# Substitutions in an antibody Fv directed at a DUF1244 protein

The target was a DUF1244 domain-containing protein from Erythrobacteraceae. Its binding site was mostly helical, with contributions from loops, and mixed charged side chains with hydrophobic ones.

Target sequence: MTTNAPDALDQLDDAVAAEAFRRLVRHLRHRHDAQNIELMGLAGFCRNCLADWIRDAGFEGDKLAARELIHGMPMDEWKSTRQAPATEEQLARMEASIAKNRVE

Starting heavy and light variable domains: VH: QVQLQQSGPRLVRPSQTLSLTCAISGDSLSYSLSGVSWIRQSPSRGLEWLGRTYYSFRWINDYAVSVKSRITVNPDTSRNQFTLQLNSVTPEDTALYYCARSKTVDGDFYLDYWGQGTLVTVSS VL: QSALTQPASVSGSPGQSITISCTGTSSDVEGLYYVSWYQQHPDKAPKVLLYDVSKRASGVSSRFSGSKSGNTASLTISGLQAEDQADYHCSSDTSTDITVFGGGTKLTVL

Modelled complex:
């Protein structure tokens, strides 16, 4: 269990946070050269994680609708036009990175 | 090496609660995008996924529609264990029950390590 | 009632290649973007072979390969061996976060 110490981020105005989030999402769409597998290897999250997070926060669409919202296009189009196959090295880096996400 | 070890009773009476435990060794499942699923297998239904719990900055549960009203899957991180509870069982819940580690690449799950299975009979 | 349809059985001779199909039969598994395949020998737990359509799990022989076209995913086993005789299950997540399995395919090696 983590402590519930106050975090100044929790006081950020919702409208400000929402605009910053939308800017983040649009930037990630623009930077489609950064593959989801590479983002996972670097930071332990990717565009699919953002889709999961908005659903957790109350987005009423299903998994595919959330992914489409974040990626800005249908997932079959993204996979065919933007996504390259993951290499063995990328998968290994992602697995090592995800292990660092652990919260004790 | 990741291993999943199951435990729990093999006989449960109708209307009671079926409880099973899955103990994980060789890994800690308190990291993002990983969790445990429960699956059962019977001759009439084949493999039937029941539900999962996984960690994505908090524990999140997904349950099969067929059991959603009766099922709970809970983490016990202090013991590195996961429990299945299925309420109000009937003989139709007789099956071989598995736990499996749920792992994701690109946001969808697959089941990379499975427990040994526990045959549960529901009868009077 | 499975949202994923597999043939009940397939057979092949040692050294040959066989293909097992897995077809989505409802709109919420349409596309089969994230299909996984499991091998199950008698009286054993399933073991993952492939995930994300075509990626092999650690330690899985390159004789196992996967593909998809439209709403059908395929598992191909080349250089068929007696030890490949087993049940094979496909699986996919639905758009509503439910995991579904196909009905299973019994492979007989003759």
């Amino acid at each position: 269990m983590t402590t519930n110490a106050p975090d100044a981020l929790d006081q950020l105005d919702d409208a400000v946070a929402a605009e910053a989030f939308r800017r983040l999402v649009r930037h990630l769409r623009h930077r489609h050269d950064a593959q989801n597998i590479e983002l996972m290897g670097l930071a332990g999250f990717c565009r699919n994680c953002l889709a999961d997070w908005i659903r957790d926060a109350g987005f009423e669409g299903d998994k595919l609708a959330a992914r489409e919202l974040i990626h800005g296009m249908p997932m079959d189009e993204w996979k065919s036009t933007r996504q390259a196959p993951a290499t063995e090295e990328q998968l290994a880096r992602m697995e090592a990175s995800i292990a660092k996400n652990r919260v004790e | 090496q990741v291993q999943l070890q199951q435990s729990g009773p093999r006989l449960v009476r109708p209307s009671q609660t079926l409880s099973l435990t899955c103990a994980i060794s060789g890994d800690s499942l308190s990291y993002s995008l990983s969790g445990v699923s429960w699956i059962r297998q019977s001759p009439s239904r084949g493999l039937e996924w029941l539900g999962r719990t996984y960690y994505s900055f908090r524990w999140i549960n997904d349950y099969a529609v067929s059991v959603k009203s009766r099922i709970t899957v809970n983490p016990d991180t202090s013991r590195n264990q996961f429990t299945l509870q299925l309420n109000s069982v009937t003989p139709e819940d007789t099956a071989l029950y598995y736990c499996a580690r749920s792992k994701t690449v690109d946001g969808d799950f697959y089941l990379d390590y499975w427990g040994q299975g526990t045959l549960v009979t529901v009868s009077s | 009632q499975s949202a994923l349809t597999q043939p009940a059985s397939v057979s092949g001779s040692p050294g040959q290649s066989i293909t097992i199909s897995c077809t989505g039969t409802s709109s919420d598994v349409e596309g089969l973007y994230y299909v996984s395949w499991y091998q199950q020998h008698p009286d054993k737990a399933p073991k993952v072979l492939l995930y994300d359509v075509s990626k092999r799990a650690s330690g899985v022989s390159s004789r196992f390969s996967g593909s998809k076209s439209g709403n059908t995913a395929s598992l191909t086993i080349s250089g068929l061996q007696a030890e490949d005789q087993a049940d094979y299950h496909c699986s996919s997540d639905t758009s509503t976060d439910i995991t579904v399995f196909g009905g299973g395919t019994k492979l007989t090696v003759l």

All structures and changes in binding came from computational predictions of each variant's interface, and none was measured. Numbering is sequential along each chain and follows no antibody scheme. Binder residues are labelled heavy or light. Each mutant was built on the best design at that point, the incumbent, and compared with it.

## 1. Heavy S30->M

Carrying heavy S30->M, the Fv was predicted to be a stronger binder than the starting design. The serine, in CDR-H1, had only grazed target R102, and the longer, nonpolar methionine held no consistent contact in this model.

Elsewhere, light T94 gained a backbone hydrogen bond to target K63, and heavy R52 no longer lay near that like charge. The hydrogen bond from heavy D106 to target Q83 and the packing of light Y33 against target D76 were lost. Reduced repulsion may have helped, but no direct contact explained the gain. The mutant became the incumbent.

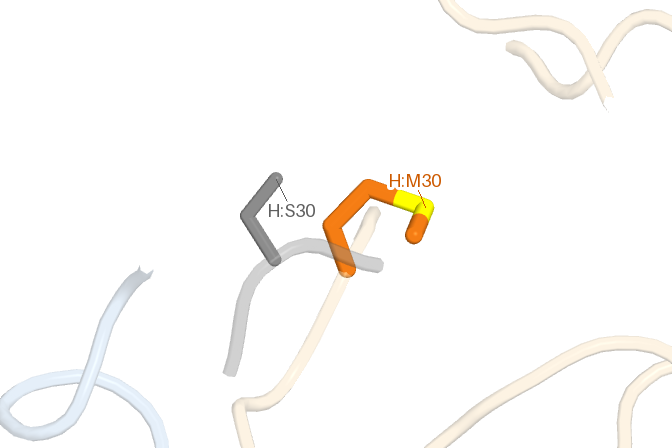
Heavy S30->M, with the old binder laid onto the new pose, the old side chain gray and the new one orange; target residues, blue in the close-ups, were too distant to be drawn here. Only one of the repeated predictions is pictured each time, with dashes for its possible hydrogen bonds; the text follows the consensus of the predictions, so the two can differ.

## 2. Light D97->K

Predicted affinity for the light D97->K mutant went down. The CDR-L3 aspartate had formed a salt bridge with target R55, whereas the lysine found no stable partner. Reversing the charge probably removed a useful attraction on a basic stretch of the target. The incumbent was retained.

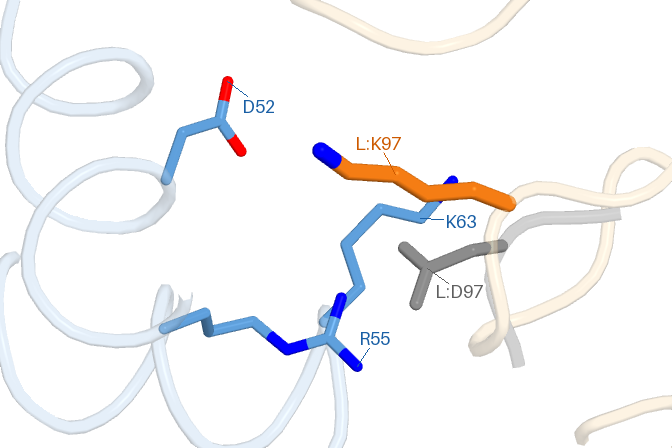
Light D97->K with target D52, R55 and K63.

## 3. Heavy D106->P

For the heavy D106->P mutant, the modelled interface bound worse. The CDR-H3 aspartate had made a backbone hydrogen bond to target N48, and the proline instead rested against target N36, I37 and M94. Nearby, heavy D108 lost its salt bridges to target K63 and R67. Heavy R52 again approached target K63, and light Y33 shifted its packing from target L64 to K79.

Proline restricts the backbone and has no amide hydrogen, so it may have reshaped the loop at a cost that the new packing did not repay. The substitution was dropped.

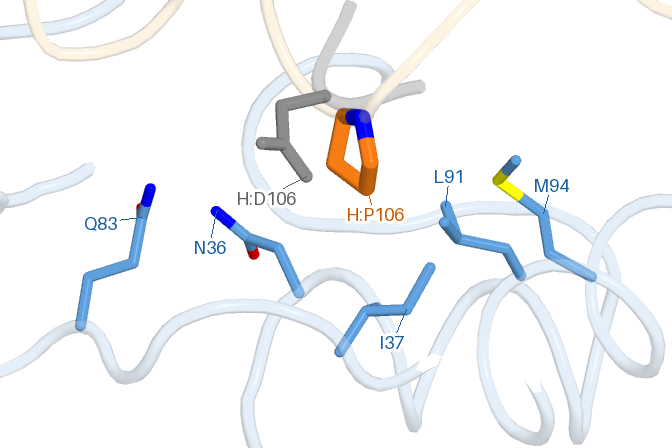
Heavy D106->P with target N36, I37, Q83, L91 and M94.

## 4. Heavy S32->L

With heavy S32->L, the Fv was expected to bind more weakly than the incumbent. In CDR-H1, the serine's marginal contact with target I98 gave way to packing by the leucine, ordinarily a suitable hydrophobic pairing. However, heavy R52 also came close to the like charge of target K63. The larger side chain may have disturbed how the Fv sat, although the local contacts did not explain the loss. Serine was kept.

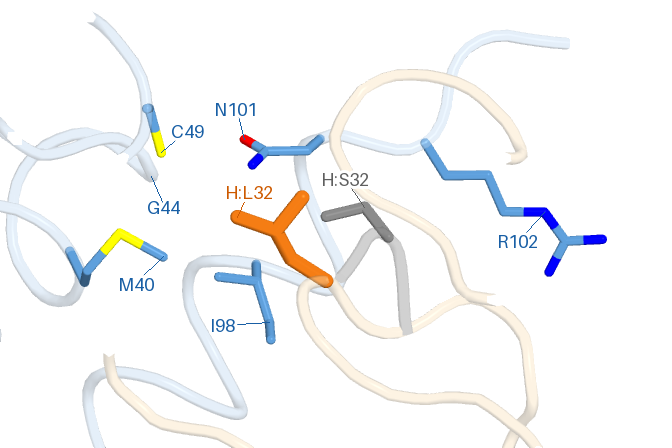
Heavy S32->L with target M40, G44, C49, I98, N101 and R102.

## 5. Heavy I60->K

Predicted affinity for the heavy I60->K mutant rose sharply. The CDR-H2 isoleucine had made no lasting contact with the target, while the lysine formed a salt bridge with target D56. That aspartate lay in a helix about one turn from target D52, and a long, positively charged side chain probably suited this acidic patch. The mutant became the incumbent, now carrying heavy M30 and K60.

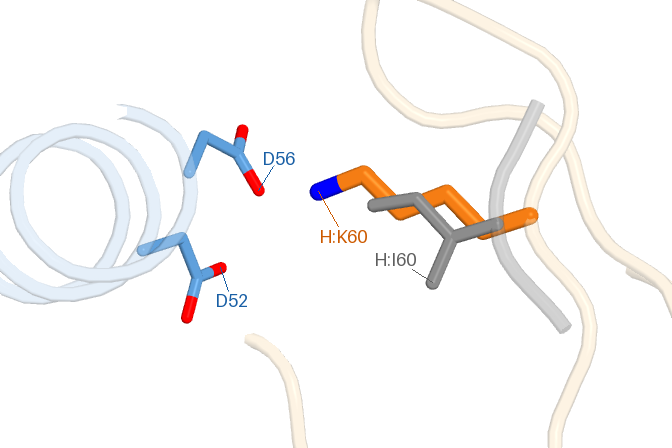
Heavy I60->K with target D52 and D56.

## 6. Heavy K60->Y / heavy V105->L

For the heavy K60->Y / heavy V105->L mutant, the computed interface bound far worse. The tyrosine lay against target D52 and D56 and hydrogen-bonded to the latter, but could not reproduce the lysine's salt bridge. In CDR-H3, the valine had packed against target L91 and M94, and the leucine kept only L91.

The pose also shifted. Heavy D108 lost its salt bridges to target K63 and R67, and heavy D106 exchanged its backbone hydrogen bond to target N48 for a hydrogen bond to Q83. New packing joined heavy F57 to target F45 and light D97 to target K63. Removing the positive charge was a plausible cause, but the effects of the substitutions could not be separated. Neither was kept.

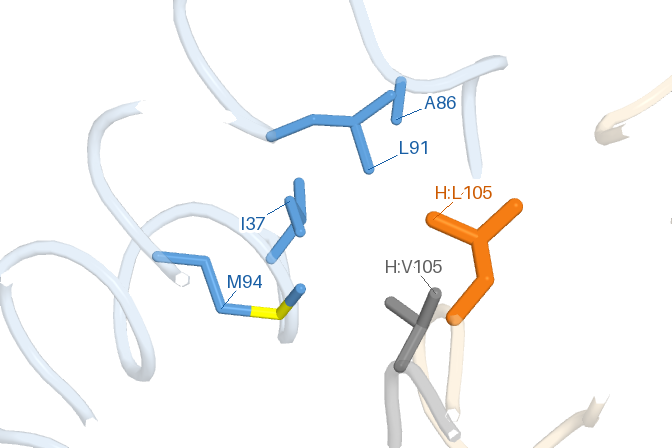
Heavy V105->L with target I37, A86, L91 and M94.

## 7. Light D93->R

Carrying light D93->R, the Fv was predicted to be a weaker binder than the incumbent. The CDR-L3 aspartate had formed a salt bridge with target K63, and the arginine put a positive charge beside that lysine. Target K63 also lost its bridge to heavy D108 and had heavy R52 close by, so the crowding of like charges was a likely cause.

Hydrogen bonds appeared from heavy D106 to target Q83 and from light Y34 to target R67, while heavy V105 parted from target M94 and heavy D106 from target N48. The incumbent stood.

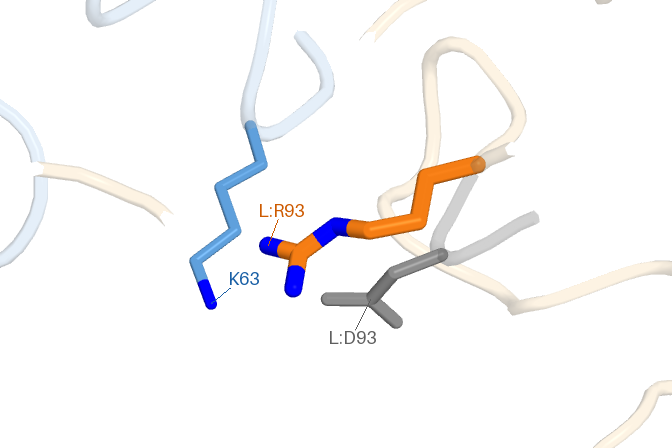
Light D93->R with target K63.

## 8. Heavy T104->I / light Y33->I

Predicted affinity for the heavy T104->I / light Y33->I mutant went up. The CDR-H3 threonine had no regular partner, and its replacement just brushed target M94. In CDR-L1, the tyrosine had packed against target L64 and hydrogen-bonded to R67. Light I33 stayed on target L64, added packing against D76 and made a backbone hydrogen bond to K79, while light Y34 took over hydrogen bonding to target R67.

Heavy F57 gained packing against target F45, as did heavy D106 against target Q83. The gain came despite lost contacts between heavy V105 and target M94, heavy D106 and target N48, and heavy D108 and target K63. A smaller side chain may have let CDR-L1 settle more closely, but neither substitution was tested alone. Both entered the incumbent.

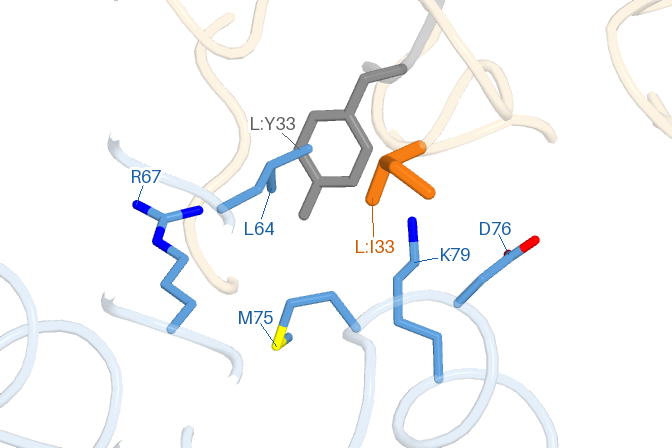
Light Y33->I with target L64, R67, M75, D76 and K79.

## 9. Heavy V105->I / light Y34->D

For the heavy V105->I / light Y34->D mutant, the modelled interface bound less well. The valine's packing against target L91 gave way to glancing contacts with L91 and M94. In CDR-L1, the aspartate lost the tyrosine's hydrogen bond to target R67 and, despite its complementary charge, formed no persistent contact, perhaps because it was too short.

Light I33 lost its hold on target D76 and K79. Heavy D106 traded packing against target Q83 for hydrogen bonds to N48 and Q83, and heavy D108 regained its bridge to target K63. Loosening of CDR-L1 may have outweighed these gains, though either substitution could have contributed. Both were discarded.

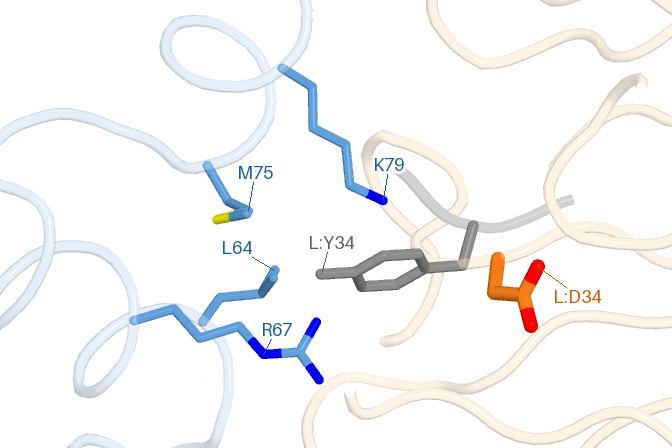
Light Y34->D with target L64, R67, M75 and K79.

## 10. Light D97->S

With light D97->S, the Fv was expected to be a weaker binder than the incumbent. The serine still reached target R55, but through a hydrogen bond in place of a salt bridge, and heavy D106 no longer packed against target Q83. Together with the earlier lysine mutant, this suggested that the negative charge itself mattered at light position 97. Aspartate was retained.

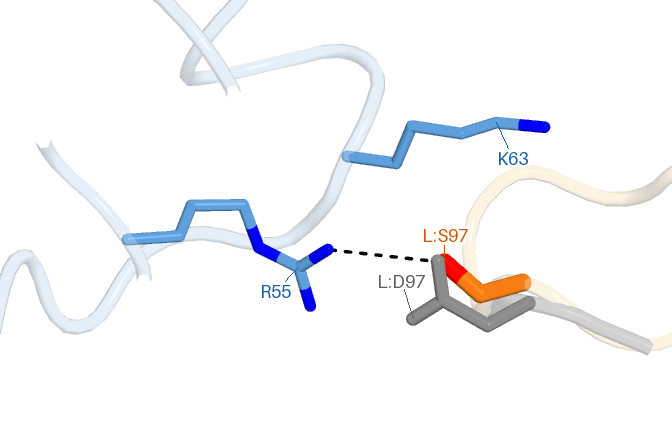
Light D97->S with target R55 and K63.

## 11. Heavy Y31->F

Predicted affinity for the heavy Y31->F mutant stayed about the same. The CDR-H1 tyrosine had rested on target A99, whereas the phenylalanine only skimmed target R102. Neither the hydroxyl group nor the exact placement of the ring appeared to contribute much. The incumbent was unchanged.

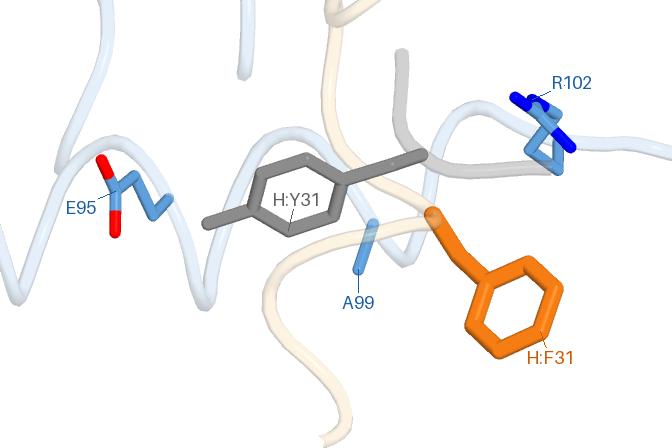
Heavy Y31->F with target E95, A99 and R102.

## 12. Heavy F57->R / heavy K60->L

For the heavy F57->R / heavy K60->L mutant, the interface was predicted to bind far worse. The complex could not be modelled reliably, so the new contacts were unknown. In the incumbent, heavy F57 had nestled against target F45, C49, W53 and N101, while heavy K60 by then lay only at the edge of contact with target D52 and D56.

The mutant placed a charge where an aromatic ring had met a largely hydrophobic patch, and removed a positive charge near an acidic one. Either mismatch in CDR-H2 could have been responsible, and neither substitution was kept.

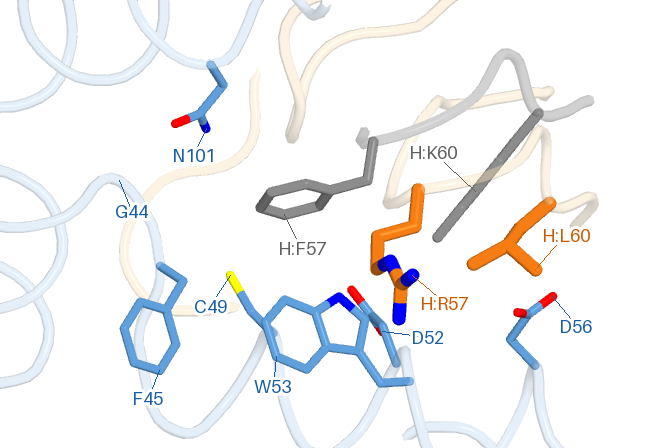
Heavy F57->R / heavy K60->L with target G44, F45, C49, D52, W53, D56 and N101.

## 13. Heavy K103->Y

Carrying heavy K103->Y, the Fv was predicted to bind about as well as the incumbent. The CDR-H3 lysine had formed a salt bridge with target E95, and the tyrosine both hydrogen-bonded to that glutamate and packed against it. These contacts apparently made up for the lost ion pair. Lysine stayed in the incumbent.

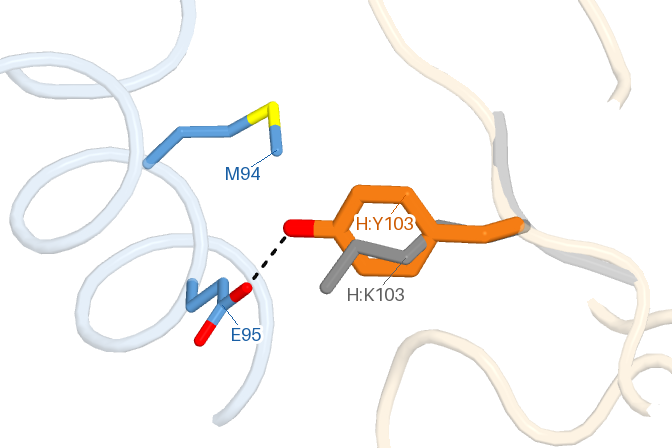
Heavy K103->Y with target M94 and E95.

## 14. Heavy I104->Y / light S95->T

Predicted affinity for the heavy I104->Y / light S95->T mutant fell steeply. The isoleucine had brushed target M94, and the tyrosine made similarly faint contacts with target N48, R67 and M94. In CDR-L3, the threonine preserved the serine's backbone-to-backbone hydrogen bond with target K63 and its packing against L64, and added packing against D62. Both substitutions added bulk, but the contacts did not account for so large a loss. Both were rejected.

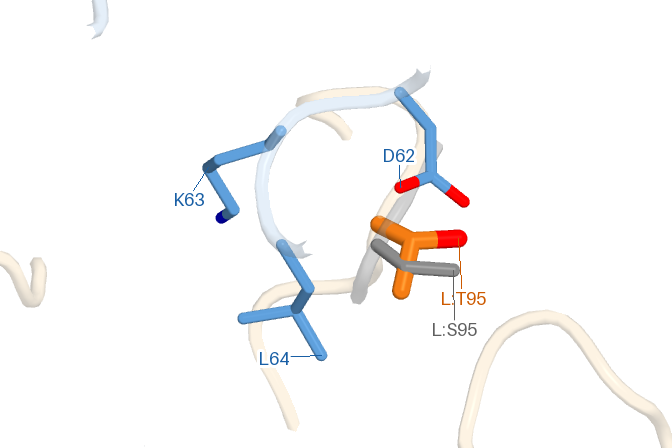
Light S95->T with target D62, K63 and L64.

## 15. Heavy V105->I / light D93->Y

For the heavy V105->I / light D93->Y mutant, the computed interface bound much as before. The isoleucine packed against target L91 as the valine had, and the tyrosine replaced the aspartate's salt bridge to target K63 with packing against the same residue. Unless the substitutions offset each other, that bridge was replaceable, which suggested that the earlier arginine at light position 93 had suffered mainly from its positive charge. The incumbent was retained.

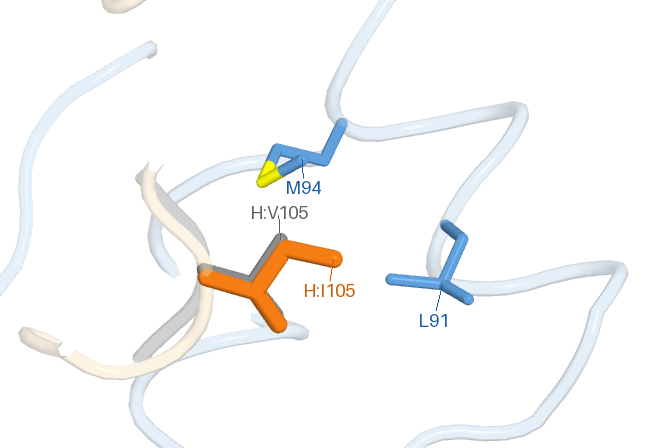
Heavy V105->I with target L91 and M94.

## Final design

The best design was mutant 8, which carried heavy S30->M / heavy I60->K / heavy T104->I / light Y33->I. It was predicted to bind far better than the starting design, and its interface was modelled with confidence. In this complex, heavy M30 packed against target R102.

Final sequences: VH: QVQLQQSGPRLVRPSQTLSLTCAISGDSLMYSLSGVSWIRQSPSRGLEWLGRTYYSFRWKNDYAVSVKSRITVNPDTSRNQFTLQLNSVTPEDTALYYCARSKIVDGDFYLDYWGQGTLVTVSS VL: QSALTQPASVSGSPGQSITISCTGTSSDVEGLIYVSWYQQHPDKAPKVLLYDVSKRASGVSSRFSGSKSGNTASLTISGLQAEDQADYHCSSDTSTDITVFGGGTKLTVL

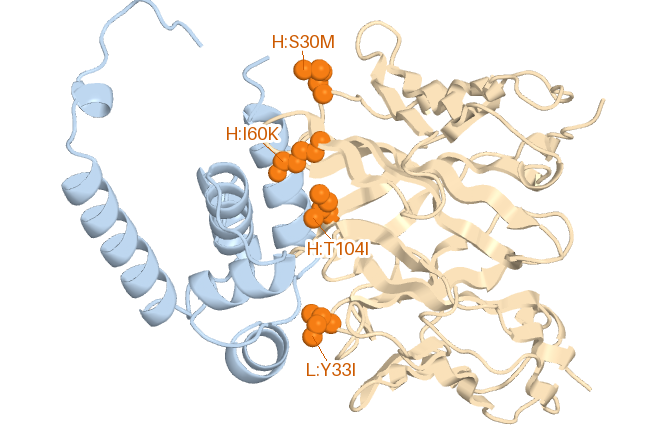
The whole final complex, with the target pale blue, the binder pale orange and the side chains that differ from the start as orange spheres.

## What the predictions favored

In CDR-H2, the predictions favored an aromatic ring at heavy 57 against target F45, C49 and W53, and positive side chains at heavy 58 and 60 near target D56. Only the benefit of heavy K60 was isolated, and its salt bridge did not persist in the final model. Nonpolar residues at heavy 30, 104 and 105 suited the target surface running from L91 to R102. Heavy 31 tolerated phenylalanine, and heavy 103 could meet target E95 with either lysine or tyrosine.

On the light chain, they favored an acid at position 97 facing target R55, and an acidic or neutral residue at light 93 beside target K63. The best model also had isoleucine at light 33 against target L64 and D76, tyrosine at light 34 reaching target R67, and a small serine at light 95 bonded to the backbone of target K63.

The predictions disfavored positive charge at light 93 or 97, loss of the acid at light 97, proline at heavy 106 and leucine at heavy 32. The largest predicted losses came from paired substitutions that removed heavy K60 along with heavy F57 or V105, or that enlarged heavy 104 and light 95 together.